Student: The target is a bacterial CENP-V/GFA domain-containing protein: MSHAGSCFCGAVQIEVSGSPEVMGYCHCRSCRSWSGGPVNAFSLWKPEAVRVTSGGEHLATFEKTPFSQRQYCSKCGGHLMANHPTIGLVDVFAATIPSLDFVPAVHLNYAETVLPMRDGLPKMRDFPAEVGGSGETMAE

The starting minibinder is: SKNLTPAERRKALVDARVAFVNNLFKFHILKQLRIALKAAIAEGKGPQSAAESSALLAETIRRIPITDPILDELKAYIKELEAQ

This is the structural model for those sequences.
């Protein structure tokens, strides 16, 4: 019922327990810039479900805005997760948890996409209205 | 209904998933607001601050309904649609 994850060099180890609240894709420029990929495959977890099991002294945090606190390994630069205090959830990069069955439910910030994906999932223009978005969907 | 066309099923899935995500974010935002309000009260923001905090919390809850079973219902409905 748990999944292990790690940074690239293995110095920081994490564990997630149970199931994520939701999984999906974020297409925003910030996610792409930080991850280095055309889209970020996210999994959102309750904070109590996420543990740093080893190497916490190497876990560094970068905060460009108060809306996300991005965490990475100070030894290798490997990116692992981002805390979202406003909603009280942790985005753990799905790619860092290899045993997690990635089952996305939604695309966020699809207006900023550089990789259109015709998978039949809802394509939100930005975010739900509850977090300051338009609440609108787009064609895929 | 089990008589949905493929196009109707696809739309129903999209609509159900959007509703799930919207309600999930609403639930977690309200949870964080309640936590922040309780912390402000505990920091000794006094009876005056406590009275303001209680009124704000009551108004927040009144304006943003949270229905505990809606997330489970939407999950179940999505599963039904996916099984078709």

All structures and binding outcomes here are predicted, not measured.

The first trial is p.Leu56Glu, at a site in the binder's second helix with no steady target contact. Where does it stand against the start?

Tutor: Level in predicted binding, so Leu56 stays. Glutamate makes no lasting contact either, although binder His28 now meets target Lys46.

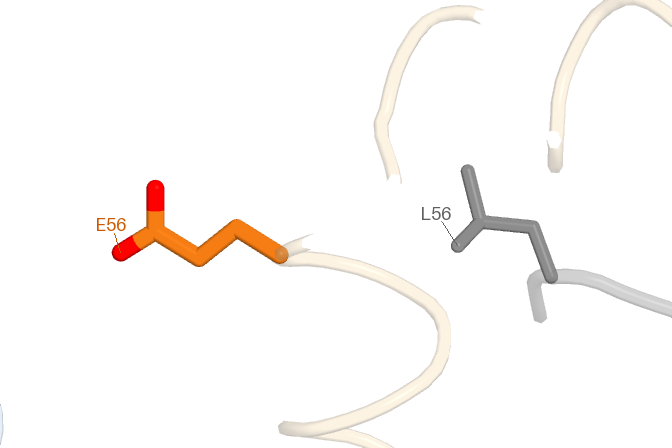
Close-up of p.Leu56Glu, old binder laid onto the new pose: old side chain gray, new orange, and target residues blue when near enough to draw (none here). Throughout, dashed lines are the polar contacts of just the one model drawn; some don't hold up in repeat predictions, and the text doesn't count them.

Student: Next come p.Phe20Tyr, p.His28Tyr and p.Ile29Tyr, in the first helix. Phe20 grazes target Glu21, His28 hydrogen-bonds to it and touches target Leu89, and Ile29 rests on target Thr86, Ile87 and Val131. Any binding penalty?

Tutor: None; it's a predicted bonus, and all three carry forward. Tyr20 hydrogen-bonds to target Glu21's backbone and touches Val22. Tyr28 keeps histidine's contacts and adds target Lys46 and Ile87, while Tyr29 retains target Thr86 and Val131. Binder Arg17 also reaches target Ala105, and binder Gln32 hydrogen-bonds to target Pro85's backbone. Broader packing and added bonds probably help, but no mutation earns the credit alone.

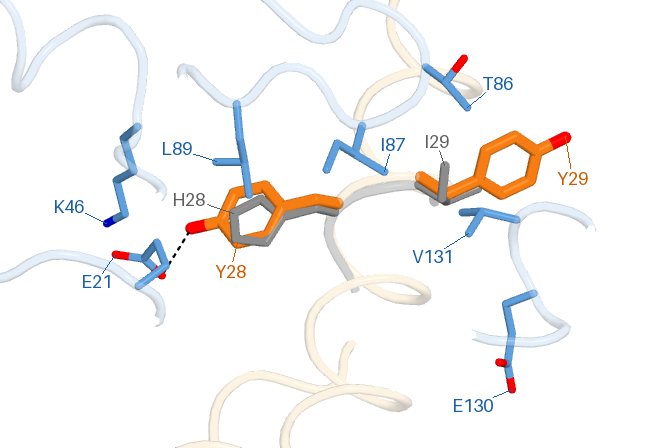
p.His28Tyr and p.Ile29Tyr with target Glu21, Lys46, Thr86, Ile87 and Val131.

Student: Now p.Tyr20Phe and p.Tyr28Arg replace the tyrosines bonded to target Glu21, alongside p.Ala58Val, outside the interface. Is this stronger than the best design so far?

Tutor: No, it is predicted weaker. Phe20 touches target Val22 without the backbone bond, and Arg28 leaves target Glu21 to bond with the backbone of Ile87 and Gly88. Losing hold of Glu21 may be the cost.

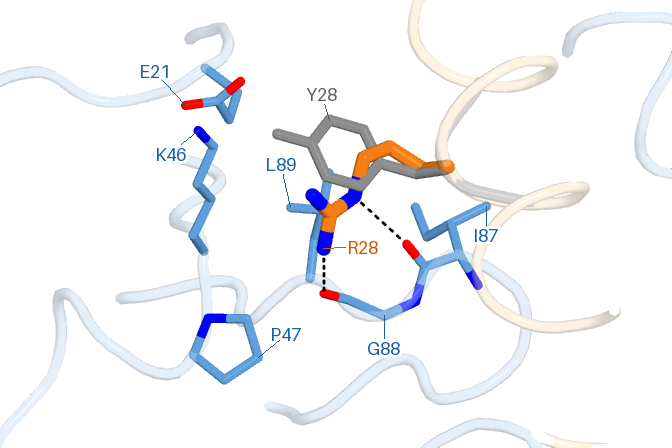
p.Tyr28Arg with target Glu21, Ile87, Gly88 and Leu89.

Student: Take p.Tyr20Trp, p.Val21Ala and p.Gln32His. Tyr20 bonds to target Glu21, Val21 sits against target Val106, and Gln32 lies along target Pro85 to Gly88. Does binding improve?

Tutor: No, predicted binding is far worse, with no reliable placement of the binder. Lost hydrogen bonds or alanine's smaller size could contribute.

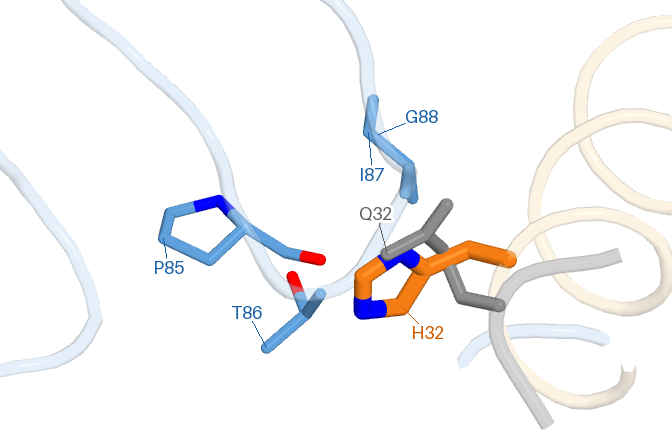
p.Gln32His with target Pro85, Thr86, Ile87 and Gly88.

Student: What is the expected effect of p.Arg17Gly, p.Leu24Met and p.Tyr29Gln? Arg17 touches target Ala105, Leu121 and Pro122; Leu24, target Glu21 and Val22; and Tyr29, target Thr86 and Val131.

Tutor: They are expected to diminish binding greatly, and the bound arrangement is uncertain. Glycine may loosen the helix and glutamine may pack poorly, but the effects can't be separated.

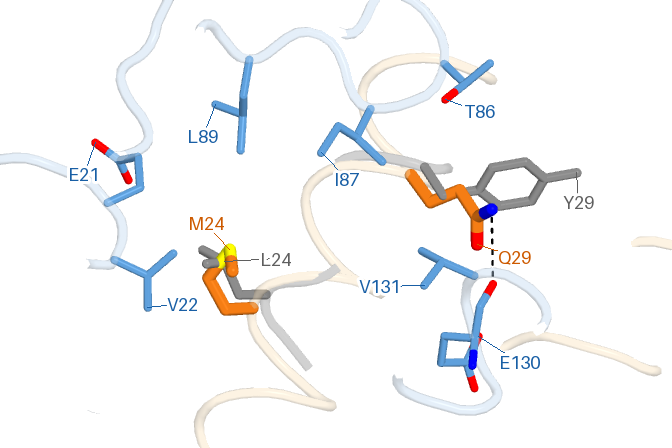
p.Tyr29Gln and p.Leu24Met with target Glu21, Val22, Thr86 and Val131.

Student: Where does p.Leu24Asn with p.Tyr28Met and p.Tyr29Glu stand? Leu24 and Tyr28 both contact target Glu21, and Tyr29 meets target Thr86 and Val131.

Tutor: Far behind the best design so far in the predictions, without a trustworthy pose. Polar replacements at binder positions 24 and 29 probably suit their partly nonpolar surroundings badly.

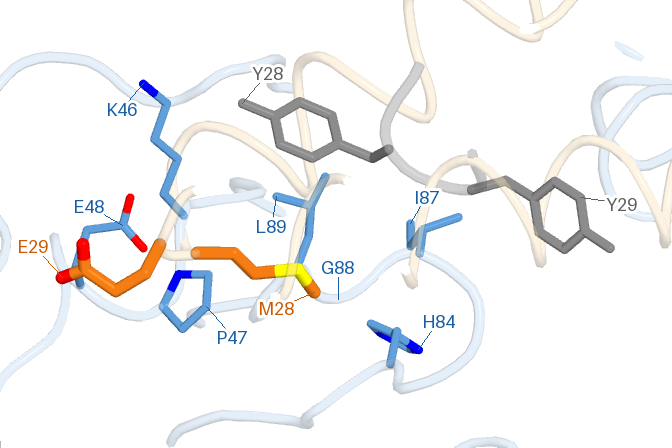
p.Tyr28Met and p.Tyr29Glu, laid onto the earlier pose, with target Lys46, Ile87 and Leu89.

Student: Binder Asp68, in the second helix, has no stable target contact. Any penalty from p.Asp68Ala?

Tutor: None; the prediction is a bonus, and Ala68 is kept. It makes no stable contact either, so contacts don't explain the gain. Alanine's greater preference for helices might steady the binder.

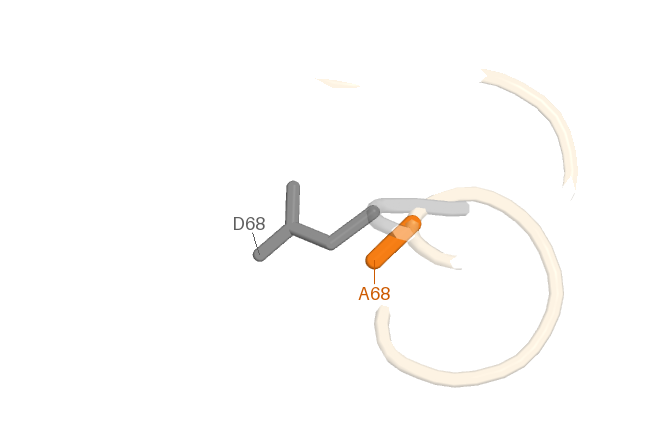
p.Asp68Ala, with no target residue close enough to draw.

Student: On its own, p.Tyr20Phe changes the residue that bonds to target Glu21's backbone and touches Val22. Is that variant stronger?

Tutor: No, weaker by prediction. Phenylalanine only brushes those residues. Since just the hydroxyl is removed, its hydrogen bond likely matters.

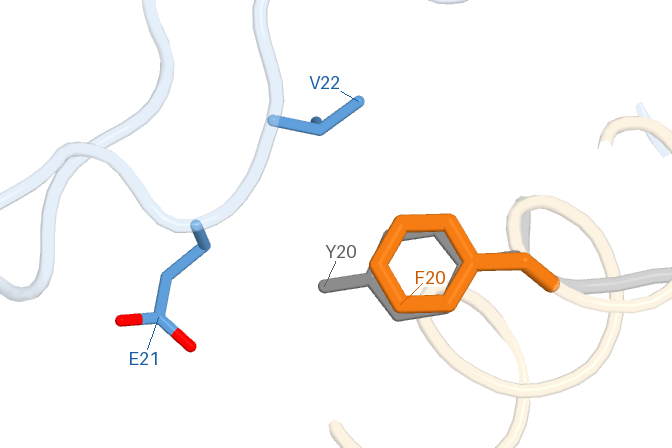
p.Tyr20Phe with target Glu21 and Val22.

Student: Binder Val18 rests on target Pro122 and Thr137. Does p.Val18Leu improve binding?

Tutor: No, computed binding stays about the same, and Val18 remains. Leucine adds target Met124, and binder Arg63 forms a salt bridge with target Glu130, apparently without net benefit.

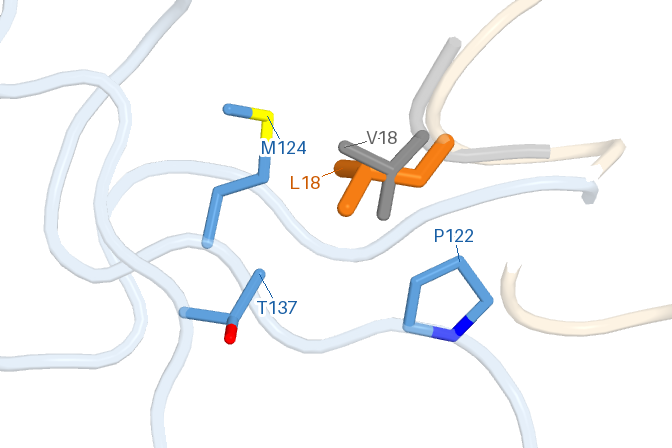
p.Val18Leu with target Pro122, Met124 and Thr137.

Student: Binder Leu56 still lacks a steady target contact. What is the expected effect of p.Leu56Glu on the best design so far?

Tutor: This time it is expected to diminish binding. Glu56 also stays off the target, so contacts offer no explanation. A once neutral mutation may behave differently after other residues change.

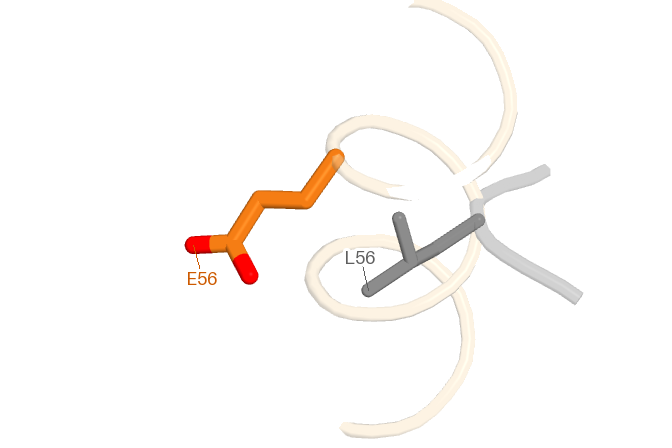
p.Leu56Glu, old binder laid onto the new pose, with no target residue nearby.

Student: Where does p.Tyr29Met stand, replacing the ring against target Thr86 and Val131?

Tutor: Level with the best design so far, as modelled, so Tyr29 stays. Methionine holds only target Val131, but its long nonpolar chain may substitute adequately.

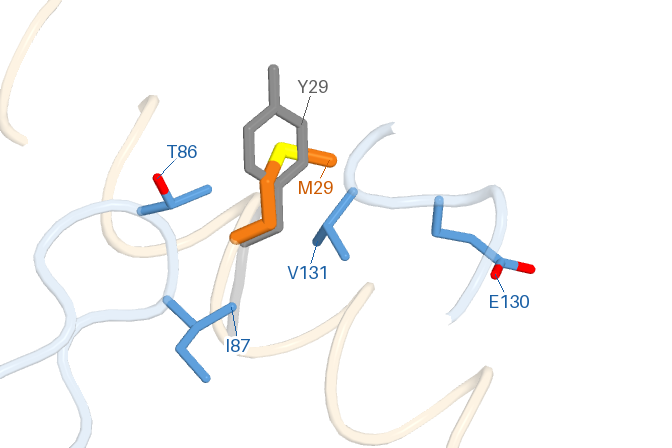
p.Tyr29Met with target Thr86, Ile87, Glu130 and Val131.

Student: Binder Leu24 lies against target Glu21 and Val22. Any penalty from p.Leu24Asn alone?

Tutor: Yes, a large predicted penalty, and no dependable pose emerges. Leucine probably supplies essential nonpolar packing against this strand, where burying an amide would be costly.

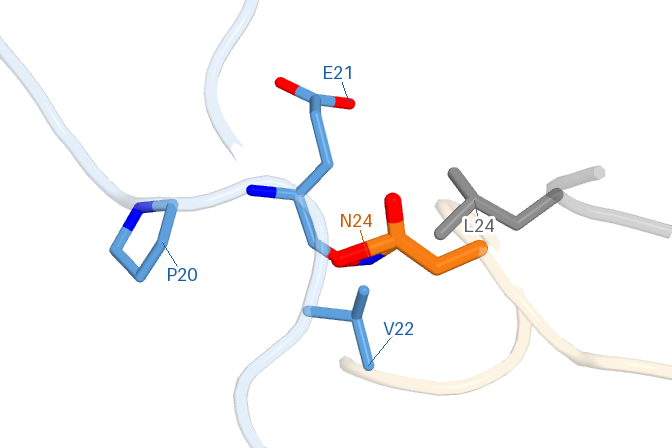
p.Leu24Asn with target Pro20, Glu21 and Val22.

Student: Is p.Val18Phe, replacing the valine on target Pro122 and Thr137, a stronger binder?

Tutor: No, it is predicted equivalent and isn't kept. Like leucine, phenylalanine adds target Met124, suggesting room for bulk but little reward.

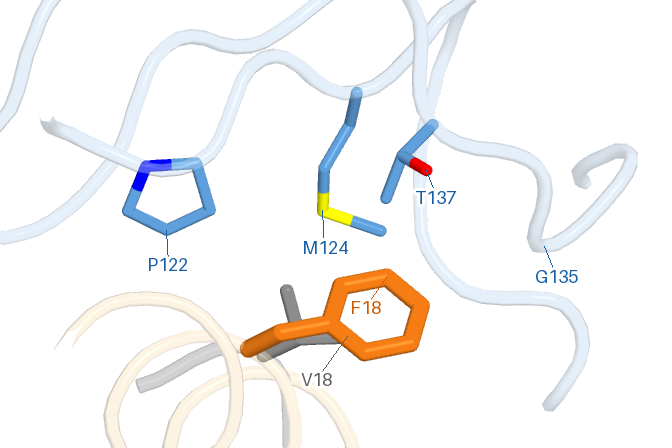
p.Val18Phe with target Pro122, Met124 and Thr137.

Student: Binder Arg17 leans on target Ala105, Leu121 and Pro122. Does p.Arg17Lys improve binding?

Tutor: No, modelled binding stays about the same, so Arg17 remains. Lysine loses target Leu121 but keeps the others; a long, positively charged side chain seems sufficient.

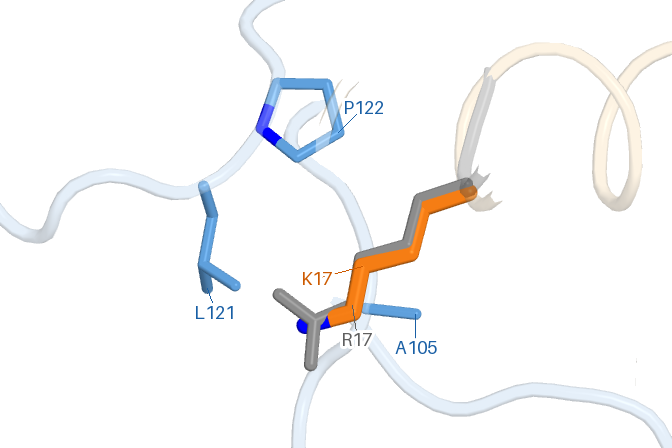
p.Arg17Lys with target Ala105, Leu121 and Pro122.

Student: What should I expect from p.Tyr20Glu, p.Val21Asp and p.Lys26Ala? Tyr20 bonds to target Glu21, Val21 touches target Val106, and Lys26 touches target Glu130.

Tutor: They are expected to diminish binding sharply, leaving the placement unresolved. Plausibly, the new acids are repelled by target Glu21 or buried against nonpolar Val106, while a positive charge beside Glu130 disappears.

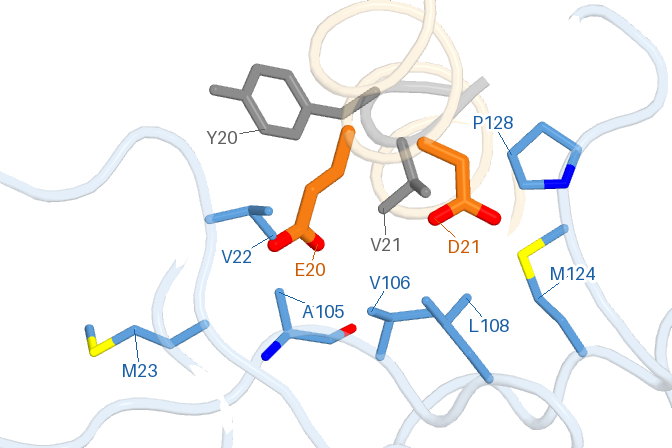
p.Val21Asp and p.Tyr20Glu, laid onto the earlier pose, with target Val22, Val106 and Leu108.

Student: Back to binder Tyr29, on target Thr86 and Val131: where does p.Tyr29Thr stand?

Tutor: Far behind the best design so far in predicted binding. Threonine only skims target Thr86, Ile87 and Val131. Given that methionine is tolerated, threonine is probably too short and polar.

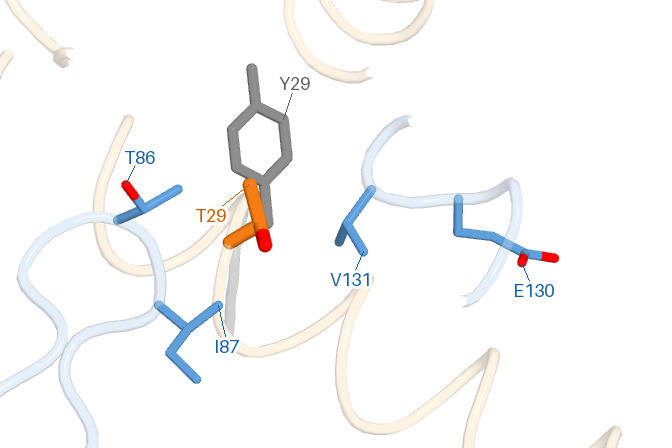
p.Tyr29Thr with target Thr86, Ile87 and Val131.

Student: Any penalty from p.Asn22Leu, p.Tyr28Arg and p.Ser53Asp? Asn22 grazes target Met124, Pro128 and Glu130, Tyr28 spans target Glu21, Lys46, Ile87 and Leu89, and Ser53 has no steady contact.

Tutor: Yes, a heavy predicted penalty, with no reliable pose to inspect. Arg28 again appears in a weaker variant, which casts suspicion on it without isolating it.

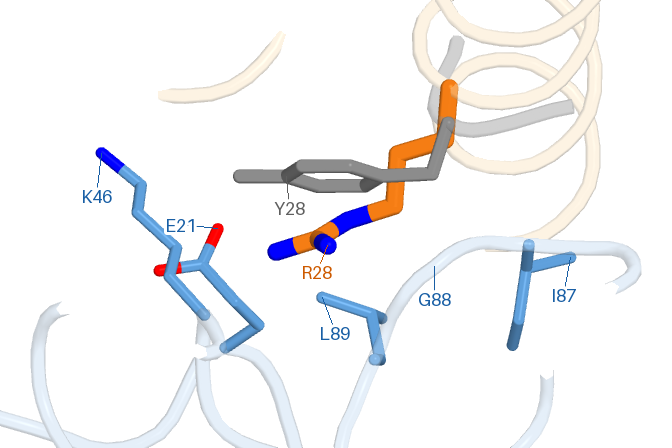
p.Tyr28Arg, laid onto the earlier pose, with target Glu21, Lys46, Ile87 and Leu89.

Student: Consider p.Val14Met, p.Arg17Asp and p.Asn22Gln. Val14 and Arg17 both touch target Pro122, and Asn22 lightly meets target Met124, Pro128 and Glu130. Is this stronger?

Tutor: No, it is predicted far weaker, and its contacts are uncertain. Short, acidic aspartate may fail where arginine and lysine serve, though the other mutations could contribute.

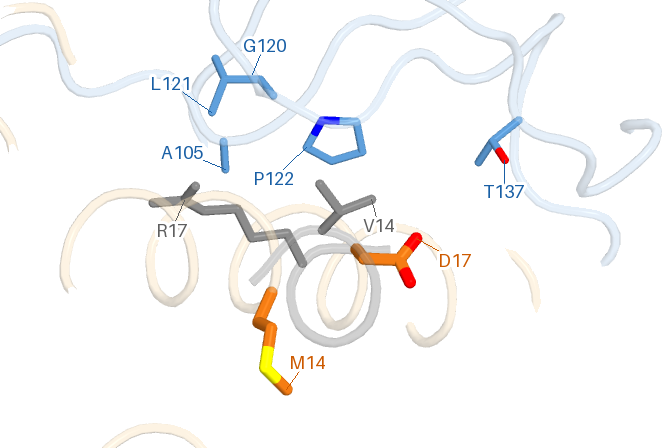
p.Arg17Asp and p.Val14Met, laid onto the earlier pose, with target Ala105, Leu121 and Pro122.

Student: Binder Gln32 hydrogen-bonds to target Pro85's backbone and lies against Thr86, Ile87 and Gly88. Does p.Gln32Ile improve binding?

Tutor: No, it is predicted to bind worse. Isoleucine keeps the packing but cannot make the hydrogen bond, which likely explains the loss.

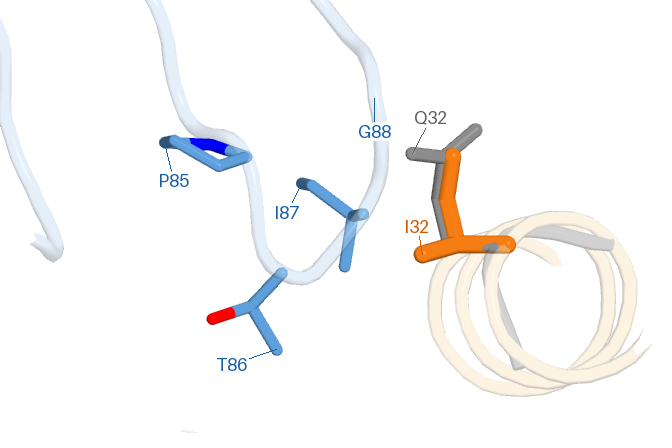
p.Gln32Ile with target Pro85, Thr86, Ile87 and Gly88.

Student: Which design is best overall?

Tutor: The one carrying p.Phe20Tyr, p.His28Tyr, p.Ile29Tyr and p.Asp68Ala. Its interface is confidently modelled, and it is predicted to bind far better than the start: SKNLTPAERRKALVDARVAYVNNLFKFYYLKQLRIALKAAIAEGKGPQSAAESSALLAETIRRIPITAPILDELKAYIKELEAQ

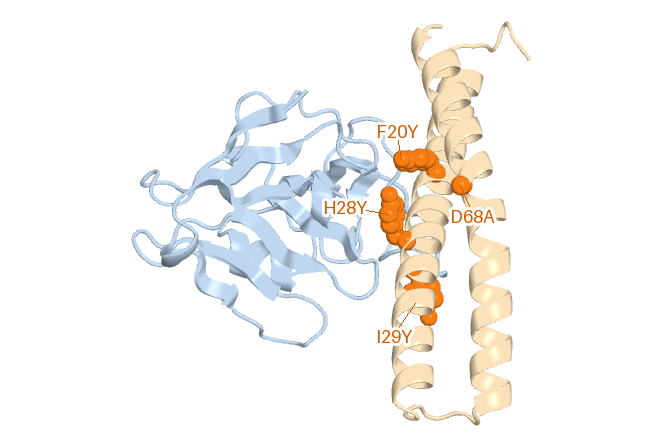
The final complex, target pale blue and binder pale orange, with side chains that differ from the start as orange spheres.

Student: What does this target want from a binder?

Tutor: The predictions favor a helix combining nonpolar packing with well-placed hydrogen bonds. Binder Leu24 covers target Glu21 and Val22, and position 29 needs a sizeable side chain, such as tyrosine or methionine, against target Val131. Binder Val21 meets target Val106, and binder Phe25, never mutated, meets target Leu44, Ile87, Pro128 and Val131.

For hydrogen bonds, they favor binder Tyr20 and Gln32, both reaching the target's backbone, and probably Tyr28, though it is never changed alone. Binder position 17 accepts arginine or lysine, position 18 gains nothing from extra bulk, and alanine is preferred to aspartate at 68, outside the interface.

In the binder, the predictions argue against short polar residues at 24 and 29, losing the bonds at 20 and 32, and glutamate at 56 in the improved design. Less certainly, because they come with other mutations, acids at 17, 20 and 21 and arginine at 28 are also best avoided.